How does an antibody grip a helical surface where greasy side chains lie among charged ones? Leucine, valine and isoleucine offer nonpolar packing, but burying them risks cutting nearby acids and lysines off from water. This site on the DUF7768 domain-containing protein from Helicobacter poses that problem. All structures and binding outcomes here come from computation, and none has been measured.

Target sequence: MEEPKLICYVASPVKNILELENYTPKAWQRVMDMAESGCREVKERGYIPLSPVLLFAKVYCEEKQREEALKDGLALLAKCHCFYEVKSAYKSEGVAKEREVAIDLGLALLN

Starting antibody Fv: VH: EVQLVESGGGLVQPGGSLRLSCAASEFIDDSYAMSWVRQAPGKGLEWVSVILYLDLTFYADSVKGRFTISRDSSKNTLYLQMNSLRAEDTAVYYCARKRLAGELEYWGQGTLVTVSS VL: DIQMTQPPSPLFASVGDRVTITCRASQSVRDRLAWYQQKPGKAPKLLIYKASNLKSGVPSRFSGSGSETEFTLTISSLQPDDFATYYCQQNFKLPWTFGQGTKVEIK

Co-folded model of the target and the binder:
């Protein structure tokens, strides 16, 4: 049996996209598409992608659950080996903070 | 320009408990990382605990399970709850605010904790 | 845990000397290395972050260099205010660890 692949946390913007595009279904589709694109890139590089966006989208559905989703996402980040930030024109404080945590934990930054 | 002031240190017997506080002059919330660092008399610096973004917490092995870091953003205060204290916990305890990559940019003056019979 | 090793204390020097303090990590910490100055009865003060970046307000006679496992703090011309203990700290990976300190004393 080969060694298990390393797990890579895929960070992508959510709030910035939703706020700029008025929380429309199209804005949500763009959020999901970006997360999927990042996961495909990470998978193609030989890592197991882990996107809190894709994982939590249908479980943390309510606004009051947003803080819980962010905290649970960071708990997952702490279990990953690598960090990948989806390339985008959107500035995201959330992604920047996740990157700071990844650095503090010594995760390998793929980009 | 951030001022940090620790309090709550003192003399305590082994097995006892103590809660340290660190008051900040500027807003601290769950977006700032804060840390405790200690220095035993005549010794070097030892990292104790950190509270990161959204209150993700980590501890040195020597204190894990005995110490709890927390903060109250409404009071601009960082806490360290210390339980089951031991003689080797005797130190000056500093609170500090993290910069970007774990550098500790702002430090308080420290508060002395003495664990002795 | 990543161990940080500094040369033995004290390091004796005179005002005007070029002072060099080394710091060795037990494994690579990339550029995640900070230097602190501490005077008796005072809290440490950040001097250098990311191995070579001078914190705002720190005199330009201080500089840092190195990467991976070998790092150096240099004081180009020692001033009376520079007699203190200097600590290196890796912040690459928790637990963050400090060197044991190097005290610069008057010769």
């Amino acid at each position: 049996m080969e060694e298990p692949k390393l797990i890579c946390y895929v960070a992508s913007p959510v709030k910035n996209i939703l706020e700029l595009e008025n929380y429309t279904p199209k804005a949500w589709q763009r959020v999901m598409d970006m997360a999927e694109s990042g996961c495909r890139e990470v998978k193609e590089r030989g890592y197991i992608p882990l996107s809190p966006v894709l994982l939590f989208a249908k479980v943390y559905c309510e606004e009051k659950q947003r803080e819980e989703a962010l905290k649970d996402g960071l708990a997952l980040l702490a279990k990953c080996h690598c960090f990948y930030e989806v390339k985008s024109a959107y500035k995201s404080e959330g992604v920047a903070k996740e990157r700071e945590v990844a650095i503090d934990l010594g995760l390998a930054l793929l980009n | 320009e951030v001022q940090l002031v620790e309090s709550g240190g003192g003399l305590v017997q082994p097995g006892g408990s103590l809660r340290l506080s660190c008051a900040a002059s500027e807003f601290i919330d769950d977006s700032y990382a804060m840390s405790w660092v200690r220095q035993a008399p005549g010794k070097g610096l030892e990292w104790v605990s950190v509270i990161l973004y959204l209150d993700l917490t980590f501890y040195a092995d020597s204190v894990k399970g005995r110490f709890t870091i927390s903060r109250d953003s409404s009071k601009n205060t960082l806490y360290l709850q210390m339980n089951s204290l031991r003689a080797e916990d005797t130190a000056v305890y500093y609170c500090a605010r993290k910069r970007l990559a774990g550098e500790l940019e702002y430090w308080g003056q420290g508060t002395l904790v003495t664990v002795s019979s | 845990d990543i161990q940080m090793t500094q040369p033995p204390s004290p390091l004796f020097a005179s005002v005007g000397d070029r002072v060099t303090i080394t710091c060795r990590a037990s494994q690579s910490v990339r550029d995640r290395l900070a230097w602190y100055q501490q005077k008796p009865g005072k809290a440490p003060k950040l001097l250098i972050y990311k191995a070579s970046n001078l914190k705002s307000g720190v005199p330009s006679r201080f500089s840092g260099s190195g990467s991976e496992t070998e790092f150096t703090l240099t004081i180009s011309s020692l001033q009376p205010d520079d007699f203190a203990t200097y600590y290196c700290q890796q912040n690459f990976k928790l637990p963050w660890t400090f060197g044991q300190g190097t005290k610069v004393e008057i010769k």

Numbering is sequential along each chain. Antibody residues carry HC (heavy chain) or LC (light chain), and unprefixed residues belong to the target.

At the start, HC Y53 packs against L74, K97 and V101, HC L54 against L70, K71 and L74, and HC F58 against L105. HC K98 forms a salt bridge with D104, which LC W96 also touches. LC R32 meets I103, and LC F92 shares a backbone hydrogen bond with G106. This design is the current lead until a variant surpasses it.

What happens when HC L54S and HC K98S are made together? The modelled interaction gets much weaker, and the starting design stays. No reliable pose emerges. Serine is too small to replace leucine's packing on L70, K71 and L74, and has no charge to pair with D104, so either loss could be responsible.

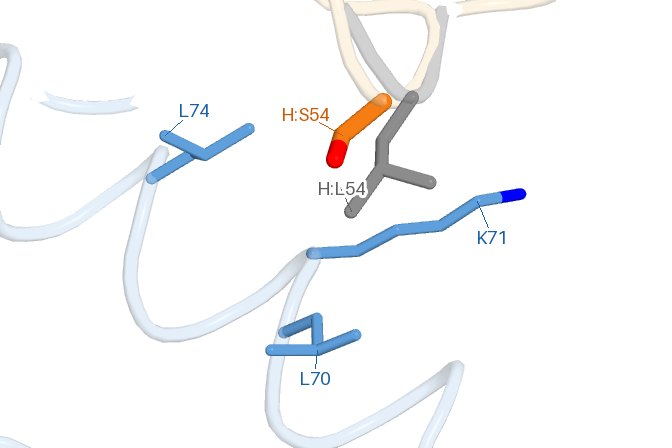
HC L54S is overlaid on the earlier pose near L70, K71 and L74, with the old side chain gray, the new one orange and target residues blue. The close-ups each come from a single predicted structure, whose polar contacts are dashed; some don't hold up in repeat predictions, and the text doesn't count them.

How does the antibody respond to LC F92L with LC L94P? The modelled interaction gets stronger, making this variant the current lead. LC L92 keeps the backbone bond to G106 and adds packing there. Where LC L94 only grazed D104 and L105, proline rests against L105, as LC K93 now does too. Proline's rigid ring may steady CDR-L3 beside this nonpolar residue, though the two substitutions share the credit.

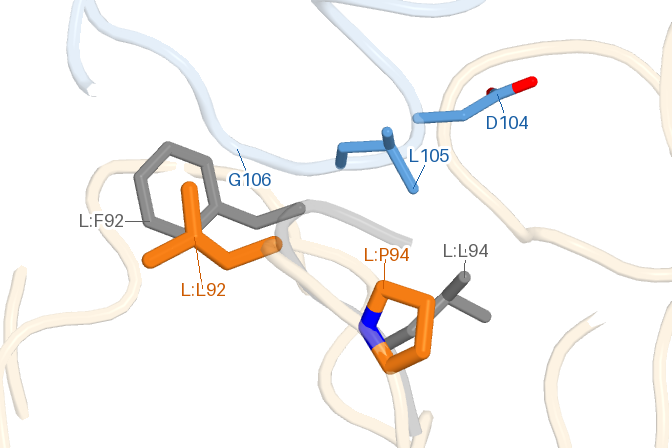
LC F92L and LC L94P are shown with D104, L105 and G106.

What do HC L52I, HC E103Q and LC K93R do in combination? They greatly weaken the modelled interaction and are dropped. In the current lead, HC L52 lies against D104, LC K93 lies against L105, and HC E103 has no lasting contact. The variant cannot be placed confidently, so the cause is unclear; even leucine to isoleucine moves a branch toward the backbone and can disturb a fit.

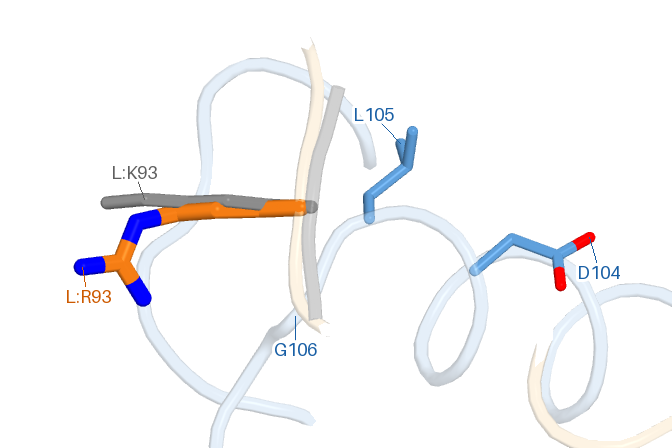
LC K93R is overlaid on the earlier pose beside D104, L105 and G106.

What follows from pairing LC N53S with LC L92F? The modelled interaction is essentially unchanged, so the current lead stands. LC position 53 makes no steady contact either way. Phenylalanine bonds to and packs on G106 as leucine does, although LC K93 loses L105. A bond between backbones can plausibly accommodate either side chain, which suggests that LC L94P supplied the earlier gain.

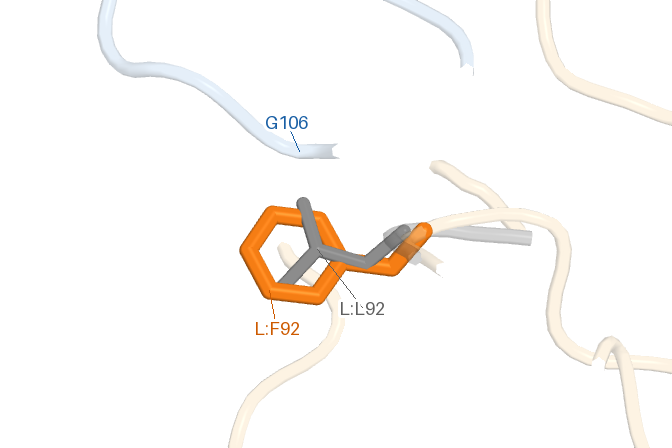
LC L92F is shown next to G106.

Where do HC S31D, HC L52E and LC L92D take the design? The modelled interaction gets weaker, and none is kept. HC D31 turns a glancing contact with K97 into a salt bridge, and in a shifted pose HC K98 gains another with E100. However, HC E52, while packing on V101 and D104, brings negative charge close to the latter. LC D92 gives up G106 and merely brushes I103. Repulsion and the lost backbone bond probably outweigh the new charge pairs.

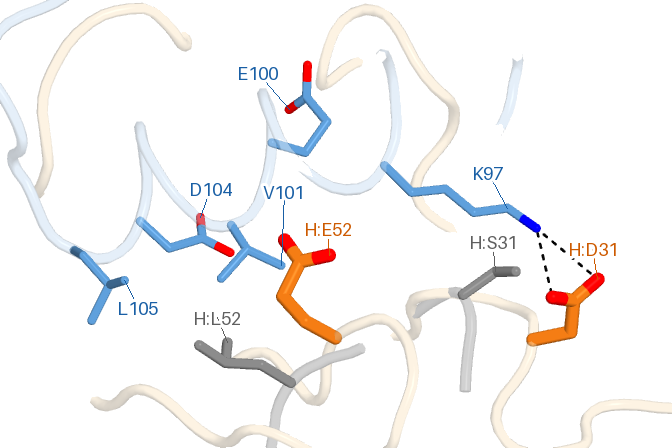
HC L52E and HC S31D appear with K97, E100, V101, D104 and L105.

What is the effect of HC A101V, LC R30D and LC L92W? A much weaker modelled interaction results, leaving the current lead in place. Beforehand, HC A101 skims I103 and D104, LC R30 skims G106 and L107, and LC L92 sits against G106. Two side chains grow and one reverses its charge, but without a trustworthy pose, crowding cannot be distinguished from an electrostatic effect.

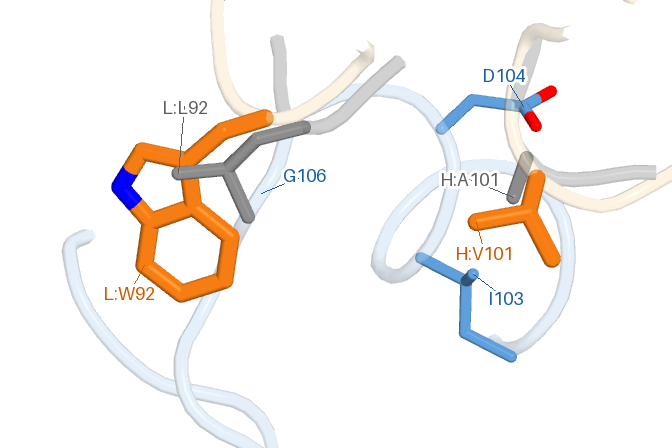
LC L92W and HC A101V are shown near I103, D104 and G106.

How does a variant with LC R30T, LC P94K and LC W96D fare? Its modelled interaction is far weaker, and it is set aside. LC K94 trades proline's packing on L105 for a salt bridge with D104, but LC D96 puts an acid beside that same aspartate, where an aromatic ring used to lie. LC T30 loses arginine's faint contacts. The pose moves, creating salt bridges to K71 and E100 while HC L54 leaves L70. Extra charge pairs again seem poor compensation for repulsion and lost packing.

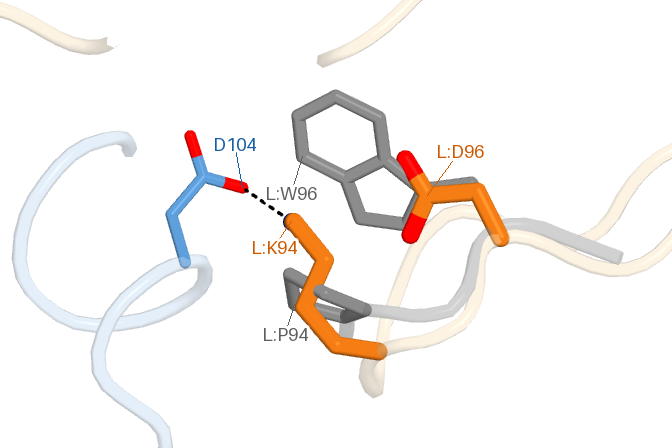
LC P94K and LC W96D are shown at D104, with the old binder laid onto the new pose.

What comes of combining LC K55R, LC L92F and LC W96F? The modelled interaction strengthens, and all three enter the current lead. LC position 55 has no steady contact before or after, LC F92 preserves the G106 contacts, and LC F96 still packs on D104. HC L100 and HC A101 now pack on E100, with HC A101 also reaching I103, while HC K98 loses packing on D104 and LC R32 loses a hydrogen bond to the I103 backbone. The smaller ring at LC position 96 may let CDR-H3 settle closer, though no variant isolates that substitution.

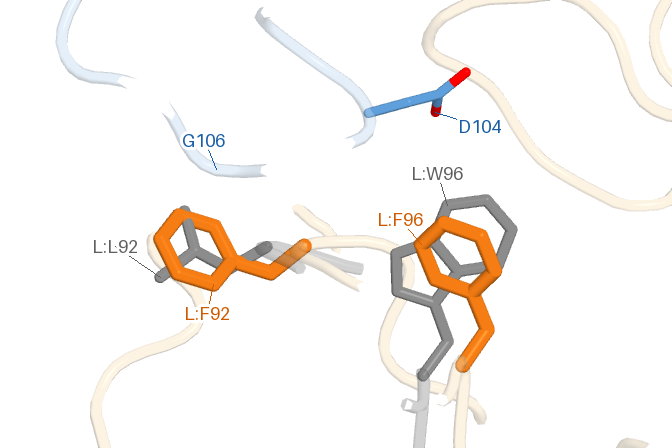
LC L92F and LC W96F appear alongside D104 and G106.

What if HC S31D is joined by HC L54F? The modelled interaction weakens sharply, and both are discarded. HC S31 had only slight contact with K97, whereas HC L54 packed on L70 and L74. No dependable pose is found this time. Since an earlier variant with HC S31D did retain a pose, suspicion falls on phenylalanine, whose broad ring may not suit the space leucine fills.

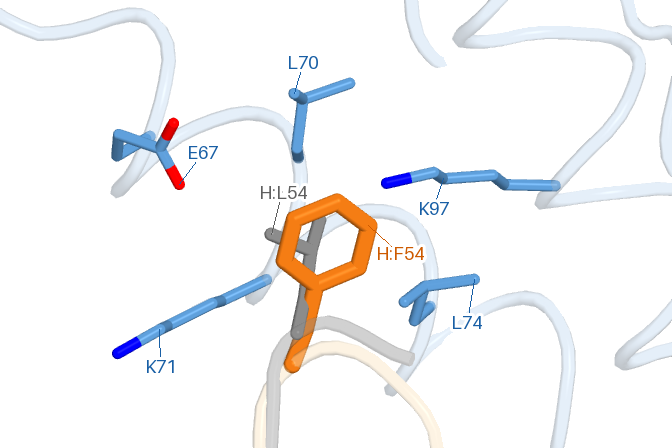
HC L54F is shown with E67, L70, K71, L74 and K97.

How do HC L54I, LC R30Y and LC P94E affect the complex? Here the modelled interaction gets much weaker, so the current lead is retained. The variant has no credible pose. Isoleucine reshapes the side chain facing L70 and L74, tyrosine replaces an arginine that grazes G106, L107 and A108, and glutamate replaces the proline on L105, close to acidic D104. Any of these could contribute.

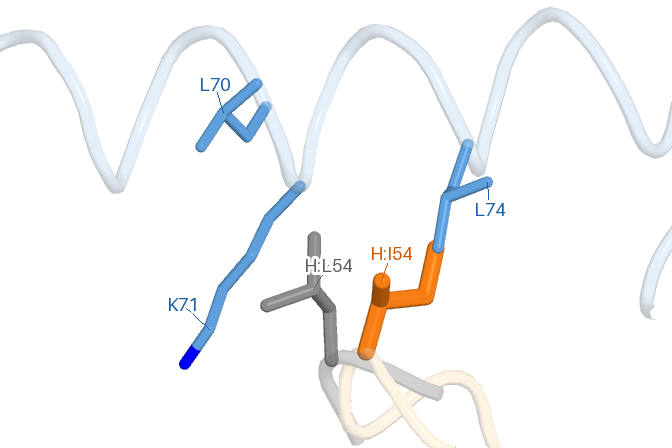
HC L54I is overlaid on the earlier pose next to L70, K71 and L74.

What results from HC L56I together with HC L100R? The pair leaves the modelled interaction far weaker and is not adopted. HC L56 lightly touches L74, V101 and L105 in the current lead, and HC L100 packs on E100. Arginine might seem a natural partner for that glutamate, but no reliable pose appears. Its length could be awkward, or the branching of isoleucine could disturb CDR-H2.

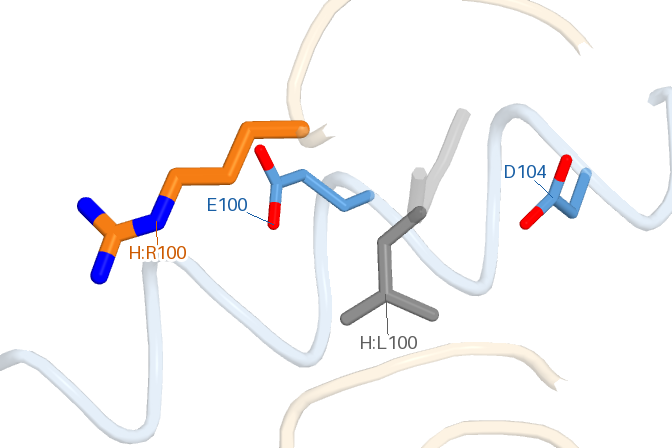
HC L100R is overlaid on the earlier pose near E100 and D104.

What about LC R30N with LC P94L? The modelled interaction again becomes much weaker, and the current lead holds. With the pose unresolved, the light contacts of LC R30 and the packing of LC P94 on L105 have no visible replacements. The starting design managed with LC L94, so LC R30 may matter more than its sparse contacts can explain.

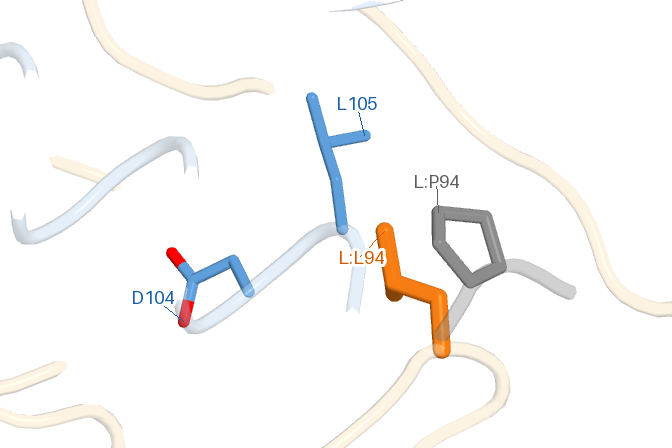
LC P94L is shown beside D104 and L105.

How does the design respond to HC E103P and LC K93R? A stronger modelled interaction makes this variant the current lead. LC R93 packs on L105 as lysine did, and HC position 103 still lacks steady contact. LC R32 gains packing on I103, while HC D30 comes near the like-charged E67. These contacts explain little, though proline might stiffen CDR-H3. Because LC K93R is acceptable here, its earlier companions, HC L52I and HC E103Q, become the likelier causes of that setback.

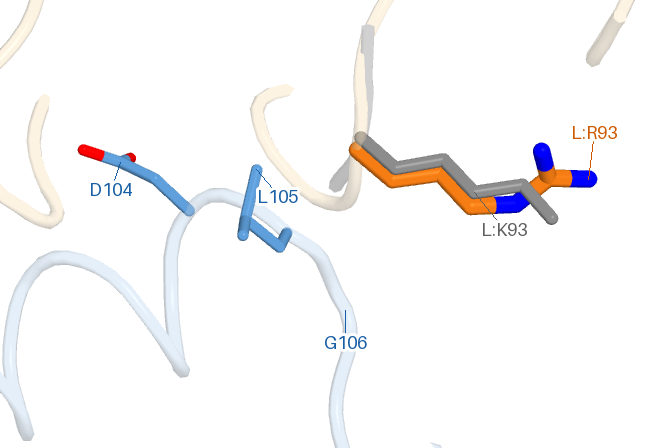
LC K93R appears with D104, L105 and G106.

What happens with HC Y53W and LC F96R? The modelled interaction gets weaker, and neither carries forward. Tryptophan keeps tyrosine's contacts with L74, K97 and V101 and adds G94 and E98. Arginine exchanges ring packing on D104 for a salt bridge and a hydrogen bond to its backbone. Meanwhile, HC A101 loses E100 and LC R32 loses I103. That lost packing, or the cost of burying another charge, may exceed the gains.

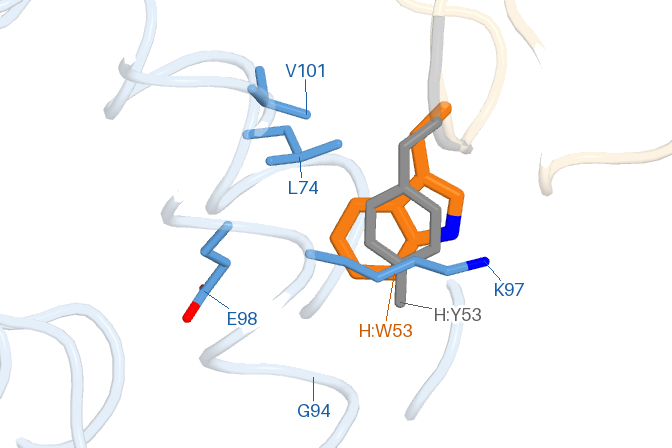
HC Y53W is shown among L74, G94, K97, E98 and V101.

Where does the combination of HC S31W, HC Y53E and HC F58M lead? The modelled interaction stays about level, so the current lead remains. HC W31 packs on A96 and K97, which serine hardly reached. HC E53 swaps tyrosine's packing for a salt bridge with K97, and HC M58 maintains contact with L105. As the pose shifts, HC L54 exchanges L70 for A75, HC L52 packs on D104 and L105, and LC R32 leaves I103. Gains and losses apparently cancel.

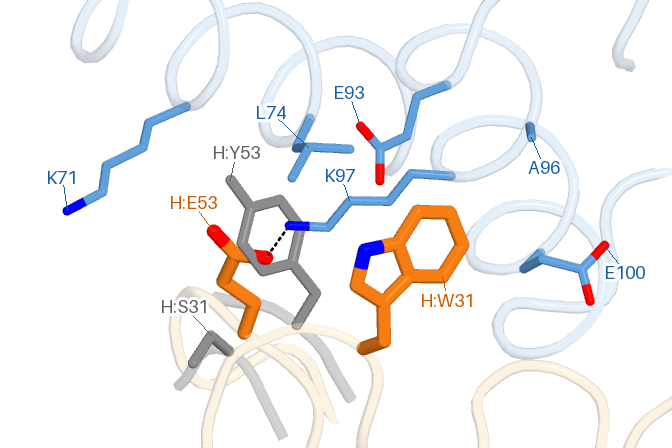
HC Y53E and HC S31W appear with K71, L74, E93, A96, K97 and E100, with the old binder laid onto the new pose.

The best design overall differs from the start by HC E103P, LC K55R, LC K93R, LC L94P and LC W96F, with LC position 92 back at phenylalanine. Its modelled interaction is far stronger than the starting design's, and its interface is predicted with confidence.

Final antibody Fv: VH: EVQLVESGGGLVQPGGSLRLSCAASEFIDDSYAMSWVRQAPGKGLEWVSVILYLDLTFYADSVKGRFTISRDSSKNTLYLQMNSLRAEDTAVYYCARKRLAGPLEYWGQGTLVTVSS VL: DIQMTQPPSPLFASVGDRVTITCRASQSVRDRLAWYQQKPGKAPKLLIYKASNLRSGVPSRFSGSGSETEFTLTISSLQPDDFATYYCQQNFRPPFTFGQGTKVEIK

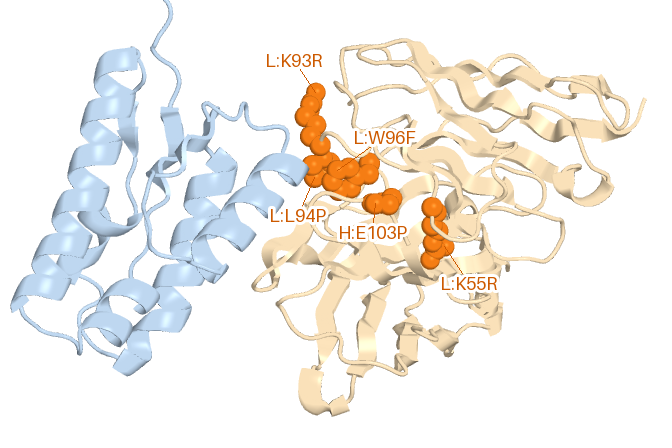
The final complex shows the target in pale blue, the binder in pale orange and side chains that differ from the start as orange spheres.

So what does this target want from a binder? The predictions favor nonpolar packing along its helices: leucine at HC position 54 against L70, K71 and L74, tyrosine at HC position 53 across L74, K97 and V101, and HC L100 and HC A101 over E100 and I103. L105 is well served by HC F58, LC P94 and a long basic side chain at LC position 93. D104 suits a salt bridge from HC K98 with an uncharged ring such as LC F96 alongside, and G106 takes a backbone bond from leucine or phenylalanine at LC position 92.

The predictions disfavor acids beside D104 and salt bridges bought at the expense of packing, although one such trade near K97 breaks even. Every variant replacing HC L54 or LC R30 has a much weaker modelled interaction, so both are best preserved, with the caution that neither is ever changed alone.